Side-chain substitutions in a minibinder against TorD

The target was the molecular chaperone TorD from Eggerthellaceae.

Target sequence: MNDVSTFHDEVRRVHGCSVLLSACAAALLNEPTEQVVQDVRRVAEALGDTRFDGVEPGAPLTQRYYDRFFVSASPFFVPLSESSVRGAFDEDGRTVYASTHSSKGDHAFLCYEAAGFDYRALGGFEPAVKALKPDSLACELAFLAALGFHAAQADDEACACASIRLFEEFAREHVGAWISQAARCLAAADDDFYARVVAFAAETLQALAARR

Starting binder sequence: MSKILEDVLYGSDDKKIKANIENLEARIKALEKEGGEEAEAAIELLEITIRNAKQLSKSLSSLEEYRRRLLAYAR

Co-folded model of the target and the binder:
């Protein structure tokens, strides 16, 4: 196996991961429409993973989306940002989340600026998009997916290599540092669609990192 | 995991094909001629890929500016 063949395999693996991450990001950025639910199910089914087979869009799932990410008084609520989750601790059987601002958000934003990524231009459900911060999980997943899609489309190897390098650094330093904890926080209240989406993304990033 | 997705996105001839939108659309066309349940599942995955790639491109500077910034970062 030569260096060119090995590099193309790496690009292809990162691109495959990015397809999965983009579907997960869409599930965080949007109400759980049939398309949103079906997209994560189809990606999972391609991997032989049945975790989304029984999930149906509808009013109950849409209410769960609001309870998970917008209704702070809900027992299902998780403030799904790197700052809040990495700083979280347990107090009397309850998770206490940290401040919504930290140097992690500032650094994530610097990474976006370096790559020309504008998280504020992400599309989706308007309240979700307006609530985004640089360290929101949706932003961090979308950024990784954008880097992987760009690497797969790149005309030259230097640009593809740079995209993959930043993907790996950001996955290690940001997303990978807290996404498994985020999945556990979600699952603690209920192993619902959203706990499964975040666990699915966490597992794919772990699998990709293990192949290095 | 990632290998199954790779096979759908690139087919069995893997070494030099870029996964730009035009090539993914061409692969859909080939799968439409093939037909069957497996081809239909692969088409759905390719459609997800194209839709999400187009959506995320709205968050990037022009491709030229993105490439310039990324190469500067790598130095």
């Amino acid at each position: 196996m030569n260096d060119v063949s090995t590099f193309h395999d790496e690009v292809r693996r990162v691109h495959g991961c990015s397809v999965l991450l983009s579907a997960c990001a869409a599930a965080l950025l949007n109400e759980p429409t049939e398309q949103v639910v079906q997209d994560v199910r189809r990606v999972a089914e391609a991997l032989g993973d049945t975790r989304f087979d029984g999930v149906e869009p509808g009013a109950p799932l849409t209410q769960r989306y609001y309870d998970r990410f917008f209704v702070s008084a809900s027992p299902f609520f998780v403030p799904l940002s790197e700052s809040s989750v990495r700083g979280a601790f347990d107090e009397d059987g309850r998770t206490v989340y940290a401040s919504t601002h930290s140097s992690k958000g500032d650094h994530a934003f610097l990474c976006y600026e370096a790559a020309g990524f504008d998280y504020r231009a992400l599309g989706g459900f308007e309240p979700a998009v307006k609530a985004l911060k640089p360290d929101s999980l949706a932003c961090e997943l979308a950024f990784l997916a954008a880097l992987g899609f760009h690497a797969a489309q790149a005309d030259d190897e230097a640009c593809a290599c740079a995209s993959i390098r930043l993907f790996e650094e950001f996955a290690r330093e940001h997303v990978g540092a807290w996404i498994s904890q985020a999945a556990r926080c979600l699952a603690a209240a209920d192993d619902d669609f959203y706990a499964r989406v975040v666990a699915f993304a966490a597992e794919t990033l772990q699998a990709l990192a293990a192949r290095r | 995991m990632s290998k199954i997705l790779e096979d759908v996105l690139y087919g069995s001839d893997d070494k030099k094909i870029k996964a730009n939108i035009e090539n993914l659309e061409a692969r859909i066309k080939a799968l439409e001629k093939e037909g069957g349940e497996e081809a239909e599942a692969a088409i759905e995955l390719l459609e997800i890929t194209i839709r999400n790639a187009k959506q995320l491109s709205k968050s990037l500077s022009s491709l030229e500016e993105y490439r310039r910034r990324l190469l500067a970062y790598a130095r």

All structures and changes in binding described here were predictions, not measurements.

Design 1. With Asp14Leu/Ser59Asp, predicted binding came out far weaker than for the parent, the starting binder. The variant could not be placed reliably, so only the old contacts offered clues. Binder Ser59, at the end of helix 3, had rested against target Phe117 and hydrogen-bonded to the backbone of Asp118, and an aspartate there may have been repelled by that acidic neighbour. Binder Asp14, in a loop, had itself lain near a like charge, target Asp9, but any benefit from removing it was hidden. Neither substitution was kept.

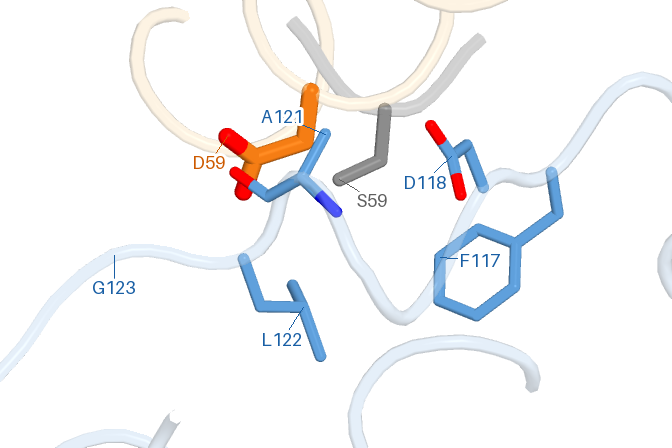
Ser59Asp beside target Phe117, Asp118 and Leu122, with the old side chain in gray, the new one in orange and target residues in blue. In every panel, a dashed line is a polar contact in that particular model; a bond that most other predictions lack is treated as absent in the text.

Design 2. The Tyr10Leu/Ser59Pro variant was predicted to be a worse binder than the parent and was dropped. On binder helix 1, Leu10 still touched target Arg12 but lacked the hydroxyl for tyrosine's hydrogen bond to His15. Binder Pro59 made no lasting contact, and the nearby backbone hydrogen bond between binder Ser61 and target Gly116 disappeared. Hydrogen bonds were lost at both sites, so either could have been responsible.

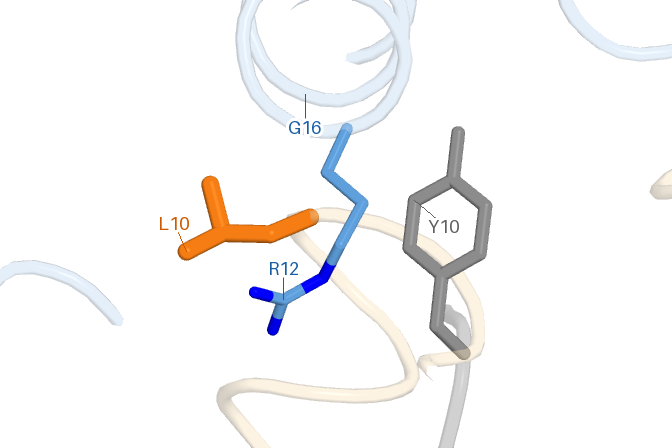
Tyr10Leu beside target Arg12 and Gly16, with the old binder laid onto the new pose.

Design 3. Per the model, binding after Ala53Tyr/Ser59Pro moved downward, and the parent stayed. On helix 3, Tyr53 kept alanine's contact with target Phe149 and added a hydrogen bond to Gln153. Binder Pro59 this time lay against target Phe117 and Leu122 and kept the backbone pairing with Asp118, but binder Ser61 again lost its bond to target Gly116. Proline restricts the backbone, and the repeated loss suggested that it disturbed the adjoining loop.

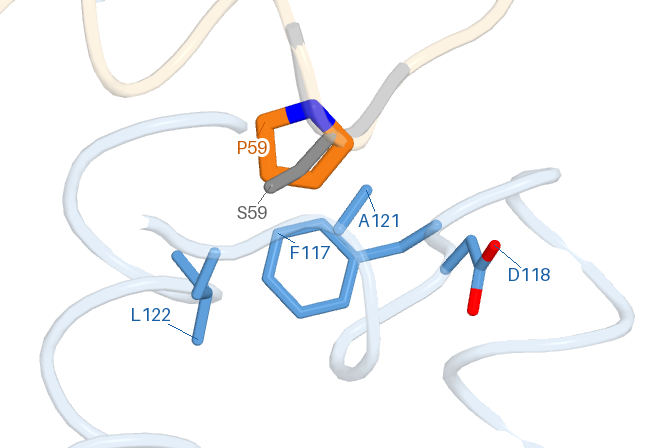
Ser59Pro beside target Phe117, Asp118, Ala121 and Leu122.

Design 4. The Arg69Pro/Tyr73Phe variant's modelled grip was about as tight as the parent's. On helix 4, Arg69 had hydrogen-bonded to the backbone of target Glu113 and covered Ala114 and Ala115, whereas proline only grazed Ala114. Binder Phe73 gave up tyrosine's hydrogen bond to target Glu169 but kept Ala114 and Leu166 and reached Cys111. Either those polar bonds contributed little or the new packing offset them. The pair was not adopted.

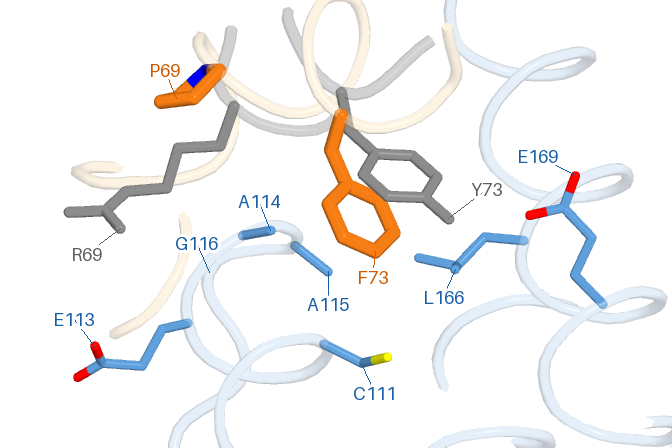
Arg69Pro/Tyr73Phe beside target Cys111, Glu113, Ala114, Leu166 and Glu169.

Design 5. With Asn20Arg/Ala53Val, computed binding came out far weaker than for the parent, and both were discarded. No dependable complex emerged. Binder Asn20, in a loop, had only brushed target Gln153, while binder Ala53 had sat against target Phe149. Valine branches close to the backbone and may have fitted this helix poorly; bulk alone was an unlikely cause, since the larger tyrosine had been accommodated in design 3. The long, charged arginine could equally have been at fault.

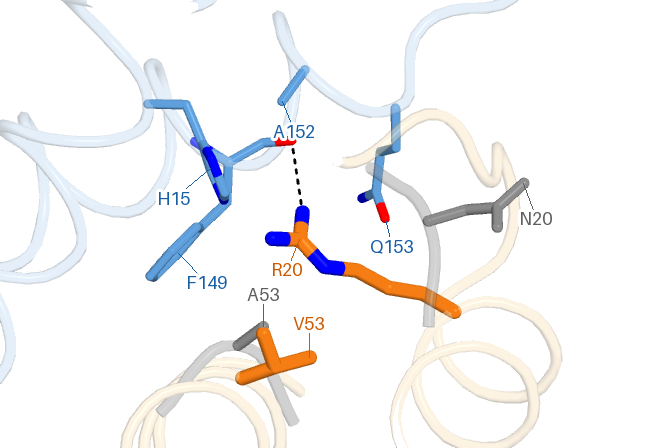
Asn20Arg/Ala53Val beside target His15, Phe149, Ala152 and Gln153.

Design 6. Against TorD, the Tyr10Gln/Ser59Ile variant was predicted to be a far worse binder than the parent, which was retained. Its position on the target was too uncertain for new contacts to be read. Glutamine removed the ring that had lain against target Arg12 and may have been too short to reach His15. Isoleucine had no hydroxyl to offer the backbone of target Asp118. Either loss might have loosened the complex.

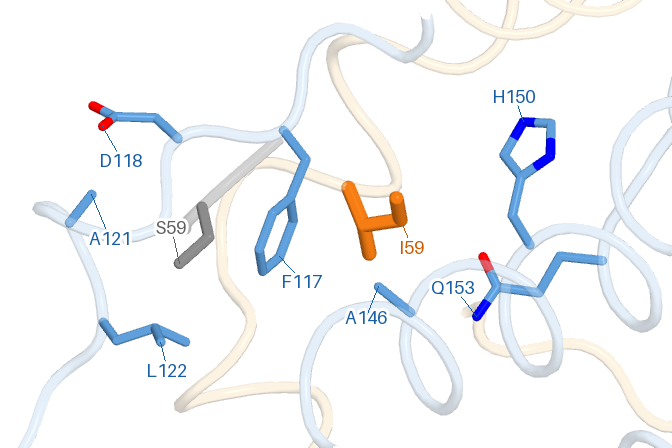
Ser59Ile beside target Phe117, Asp118 and Leu122, with the variant laid onto the parent's pose.

Design 7. Per the model, binding after Ile4Asp/Glu6Phe moved neither up nor down, leaving the parent in place. On helix 1, Ile4 had scarcely reached target Ala46, and aspartate found no regular partner. Binder Phe6 still leaned on target Arg12 but lost glutamate's packing against Arg13 and the hydrogen bonds to these arginines. Both positions seemed tolerant, perhaps because an aromatic ring can also pair well with arginine.

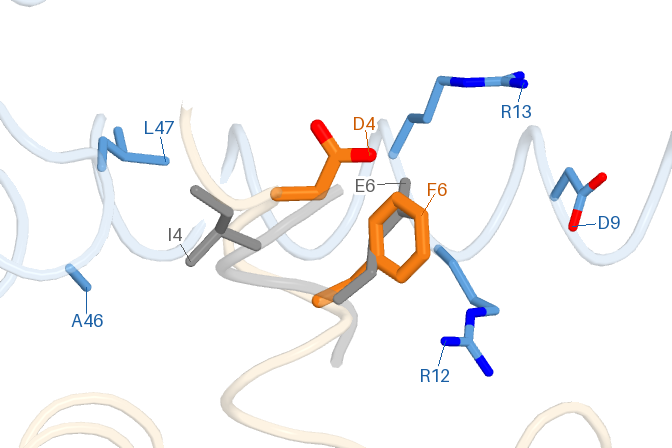
Ile4Asp/Glu6Phe beside target Arg12, Arg13, Ala46 and Leu47.

Design 8. The Tyr10Asp/Asp14Leu variant's predicted grip was far looser than before, and it was set aside. Binder Asp10 formed a salt bridge with target Arg12 but lost the hydrogen bond to His15. Binder Leu14 removed the like-charge pairing with target Asp9 and only skimmed His8. Better charge matching was thus not enough. Every design lacking binder Tyr10 had fallen behind, which suggested that its ring and reach mattered, although Leu14 had also featured in another large drop.

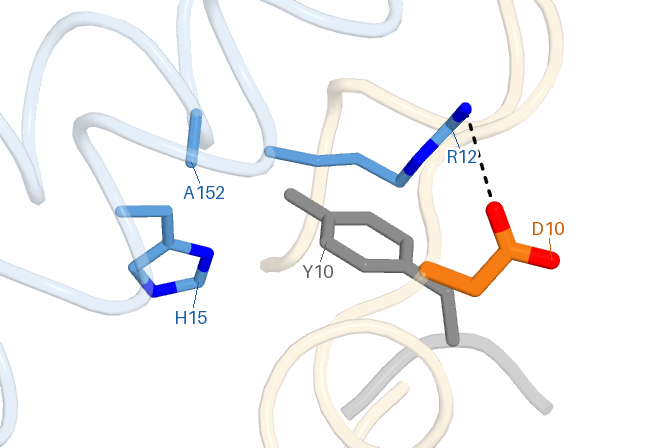
Tyr10Asp beside target Arg12, His15 and Ala152.

Design 9. With Leu5Ile/Asp14Gln, predicted binding came out about equal to the parent's, and neither was carried forward. On helix 1, Ile5 touched target Ala46 in place of leucine's Gly16 and Leu47, while binder Gln14 lightly met target His8. Binder Asp13 and Lys18 gained packing against target Arg12 and Asp155, respectively. Since removing the charge at binder position 14 brought no net gain, repulsion from target Asp9 was probably a minor burden.

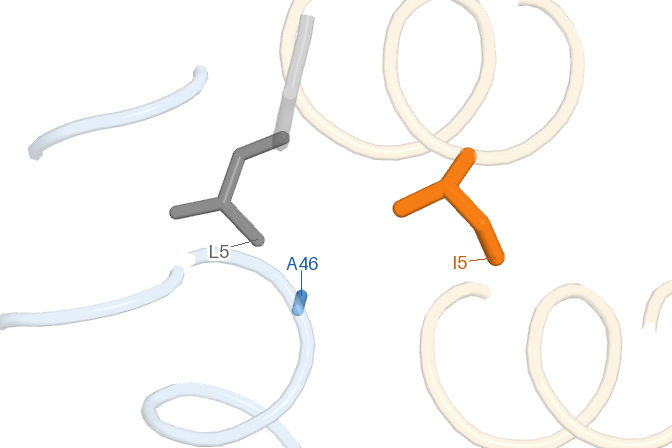
Leu5Ile beside target Ala46, with the old binder laid onto the new pose.

Design 10. The Asn20Ser/Leu70Ile variant was predicted to be a far better binder than the parent and took its place. On helix 4, Ile70 kept leucine's contacts with target Ala162, Ser163 and Leu166 but exchanged Ala115 for Cys159. Binder Tyr66 also reached target Cys159, and binder Leu60 gained target His150. Isoleucine is the same size as leucine but branches differently, which may have seated the helix more snugly on this largely nonpolar patch. Binder Ser20 only brushed target Ala152 and Gln153, yet it might have helped its loop settle, so the credit could not be assigned to either alone.

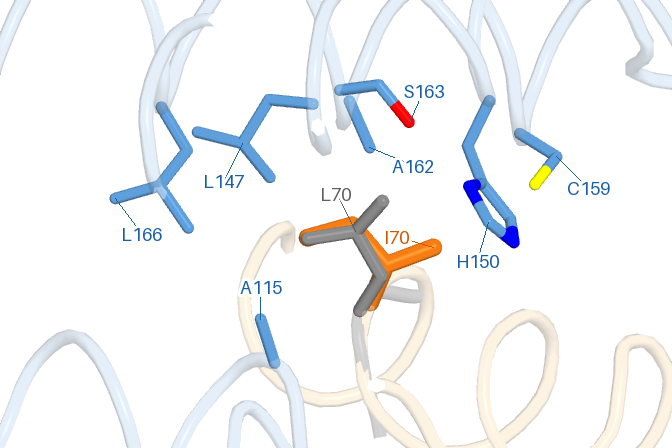
Leu70Ile beside target Ala115, Cys159, Ala162, Ser163 and Leu166.

Design 11. Per the model, binding after Lys16Ser/Arg75Lys stayed about level with the new parent, which was kept. Binder loop residue 16 hydrogen-bonded to target Arg12 through its backbone, which serine could do as well as lysine. Binder residue 75, at the chain's end, had no consistent partner in either form. New contacts from binder Lys15 to target His8 and from binder Ile17 to target Phe7 brought no evident benefit.

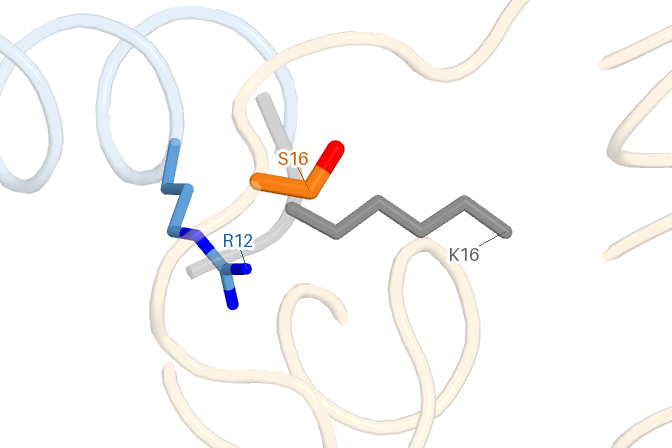
Lys16Ser beside target Arg12.

Design 12. The Thr49Tyr/Ser61Pro variant's modelled grip was tighter than before, and it became the parent. On helix 3, Thr49 had touched only target Val19, whereas tyrosine spanned His15, Ser18 and Val19 and hydrogen-bonded to His15. Its ring plausibly filled space that threonine had left open. Binder Pro61 settled against target Gly116, which serine had only grazed in the parent, and may have stiffened the loop before helix 4. Elsewhere, binder Leu5, Ile21 and Leu63 gained target Val19, Phe149 and Gln153, respectively, while binder Leu56 lost target Ala146 and Phe149. Either substitution, or both, could have supplied the gain.

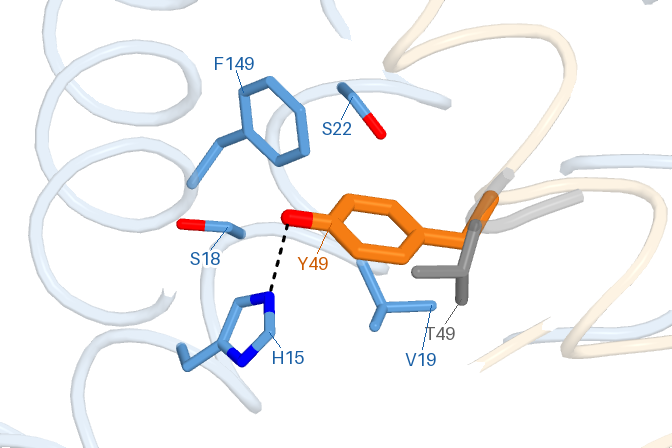
Thr49Tyr beside target His15, Ser18, Val19, Ser22 and Phe149.

Design 13. With Leu9Gln/Ala74Tyr, computed binding came out weaker than for the parent, and the pair was rejected. On helix 1, Gln9 gained a hydrogen bond to target His15 but lost leucine's contact with Val19, as did binder Leu5. On helix 4, Ala74 had made a backbone hydrogen bond to target Arg165, whereas tyrosine spread over Ala162, Arg165, Leu166 and Glu169 and formed new hydrogen bonds. Binder Ile70, however, parted from target Cys159, and binder Ile4 from target Leu47. The lost nonpolar packing may have outweighed the additions.

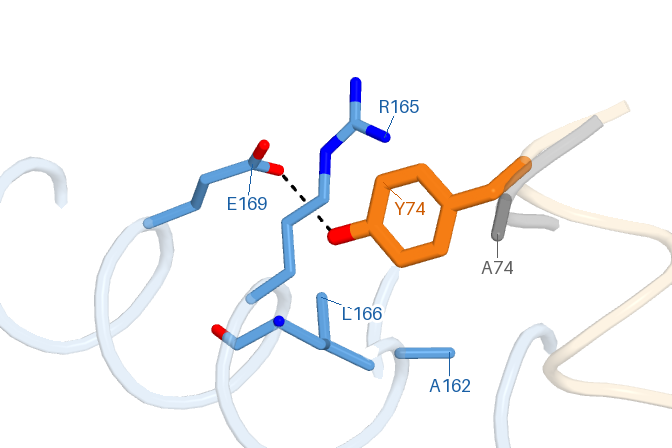
Ala74Tyr beside target Ala162, Arg165, Leu166 and Glu169.

Design 14. Against TorD, the Leu60Met/Tyr66Gln variant was predicted to be a worse binder than the parent and was not kept. Binder Tyr66, on helix 4, had lain across target Ala115, Leu147, His150 and Cys159 while hydrogen-bonding to Ser163. Glutamine held only His150, albeit with a hydrogen bond. In the binder loop, Met60 kept target Ala146 but traded Phe149 and His150 for Phe117. Losing the broad aromatic surface was a likely cost, though methionine's share could not be separated.

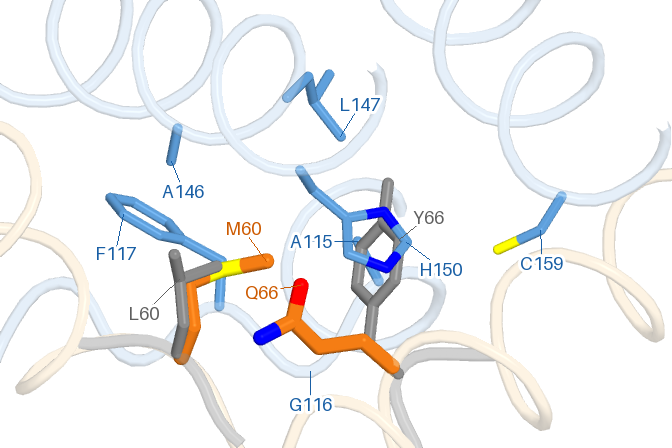
Leu60Met/Tyr66Gln beside target Phe117, Ala146, Leu147, His150 and Cys159.

Design 15. Per the model, binding after Tyr49Ile/Asn52Tyr moved downward, so the parent stood. Binder Ile49 kept only target Val19, giving up His15 and Ser18. One helical turn along, Tyr52 lost asparagine's hydrogen bond to target Ser22 but reached Ala23 and Ala26 and hydrogen-bonded to Asp39. Binder helix 1 also lost contacts with target Leu47 and Arg13. The result was consistent with a useful role for binder Tyr49, although the extra bulk at position 52 may also have shifted the fit.

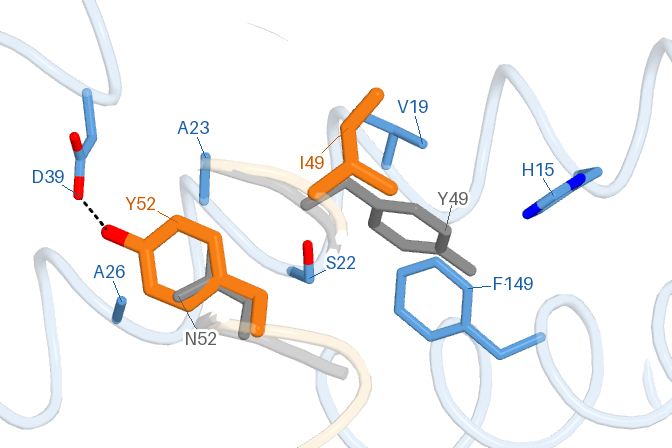
Tyr49Ile/Asn52Tyr beside target His15, Val19, Ser22, Ala26 and Asp39.

Design 12 was the best overall. It carried Asn20Ser/Thr49Tyr/Ser61Pro/Leu70Ile and was predicted to bind far better than the starting binder, with a confidently modelled interface.

Final binder sequence: MSKILEDVLYGSDDKKIKASIENLEARIKALEKEGGEEAEAAIELLEIYIRNAKQLSKSLPSLEEYRRRILAYAR

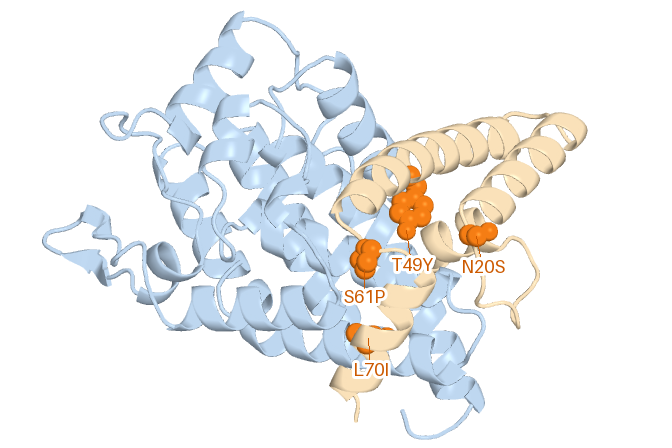
The whole final complex, with the target in pale blue, the binder in pale orange and the side chains that differ from the start as orange spheres.

The predictions favored nonpolar packing combined with tyrosines that both covered surface and made hydrogen bonds. Along the target helix bearing Arg12, His15 and Val19, this meant aliphatic side chains at binder positions 5 and 9 and tyrosines at 10 and 49. Nearby, binder Asn52 hydrogen-bonded to target Ser22, and binder Glu44 and Arg51, which were never varied, formed salt bridges with target Arg42 and Asp39. Against the target surface around His150, Cys159 and Leu166, the preferred binder residues were Leu60, an aromatic Tyr66 and a branched Ile70. The target loop from Gly116 to Asp118 was best met by a small hydroxyl side chain at binder position 59 and a proline at 61.

Because substitutions came in pairs, these preferences remained inferences. Binder positions 4, 6, 16, 69, 73 and 75 tolerated the replacements tried. The predictions disfavored designs that replaced binder Tyr10 or Ser59, enlarged Asn52, Ala53 or Ala74, placed leucine at 14 or arginine at 20, or exchanged the packing of Leu9 or Tyr66 for a glutamine's hydrogen bond.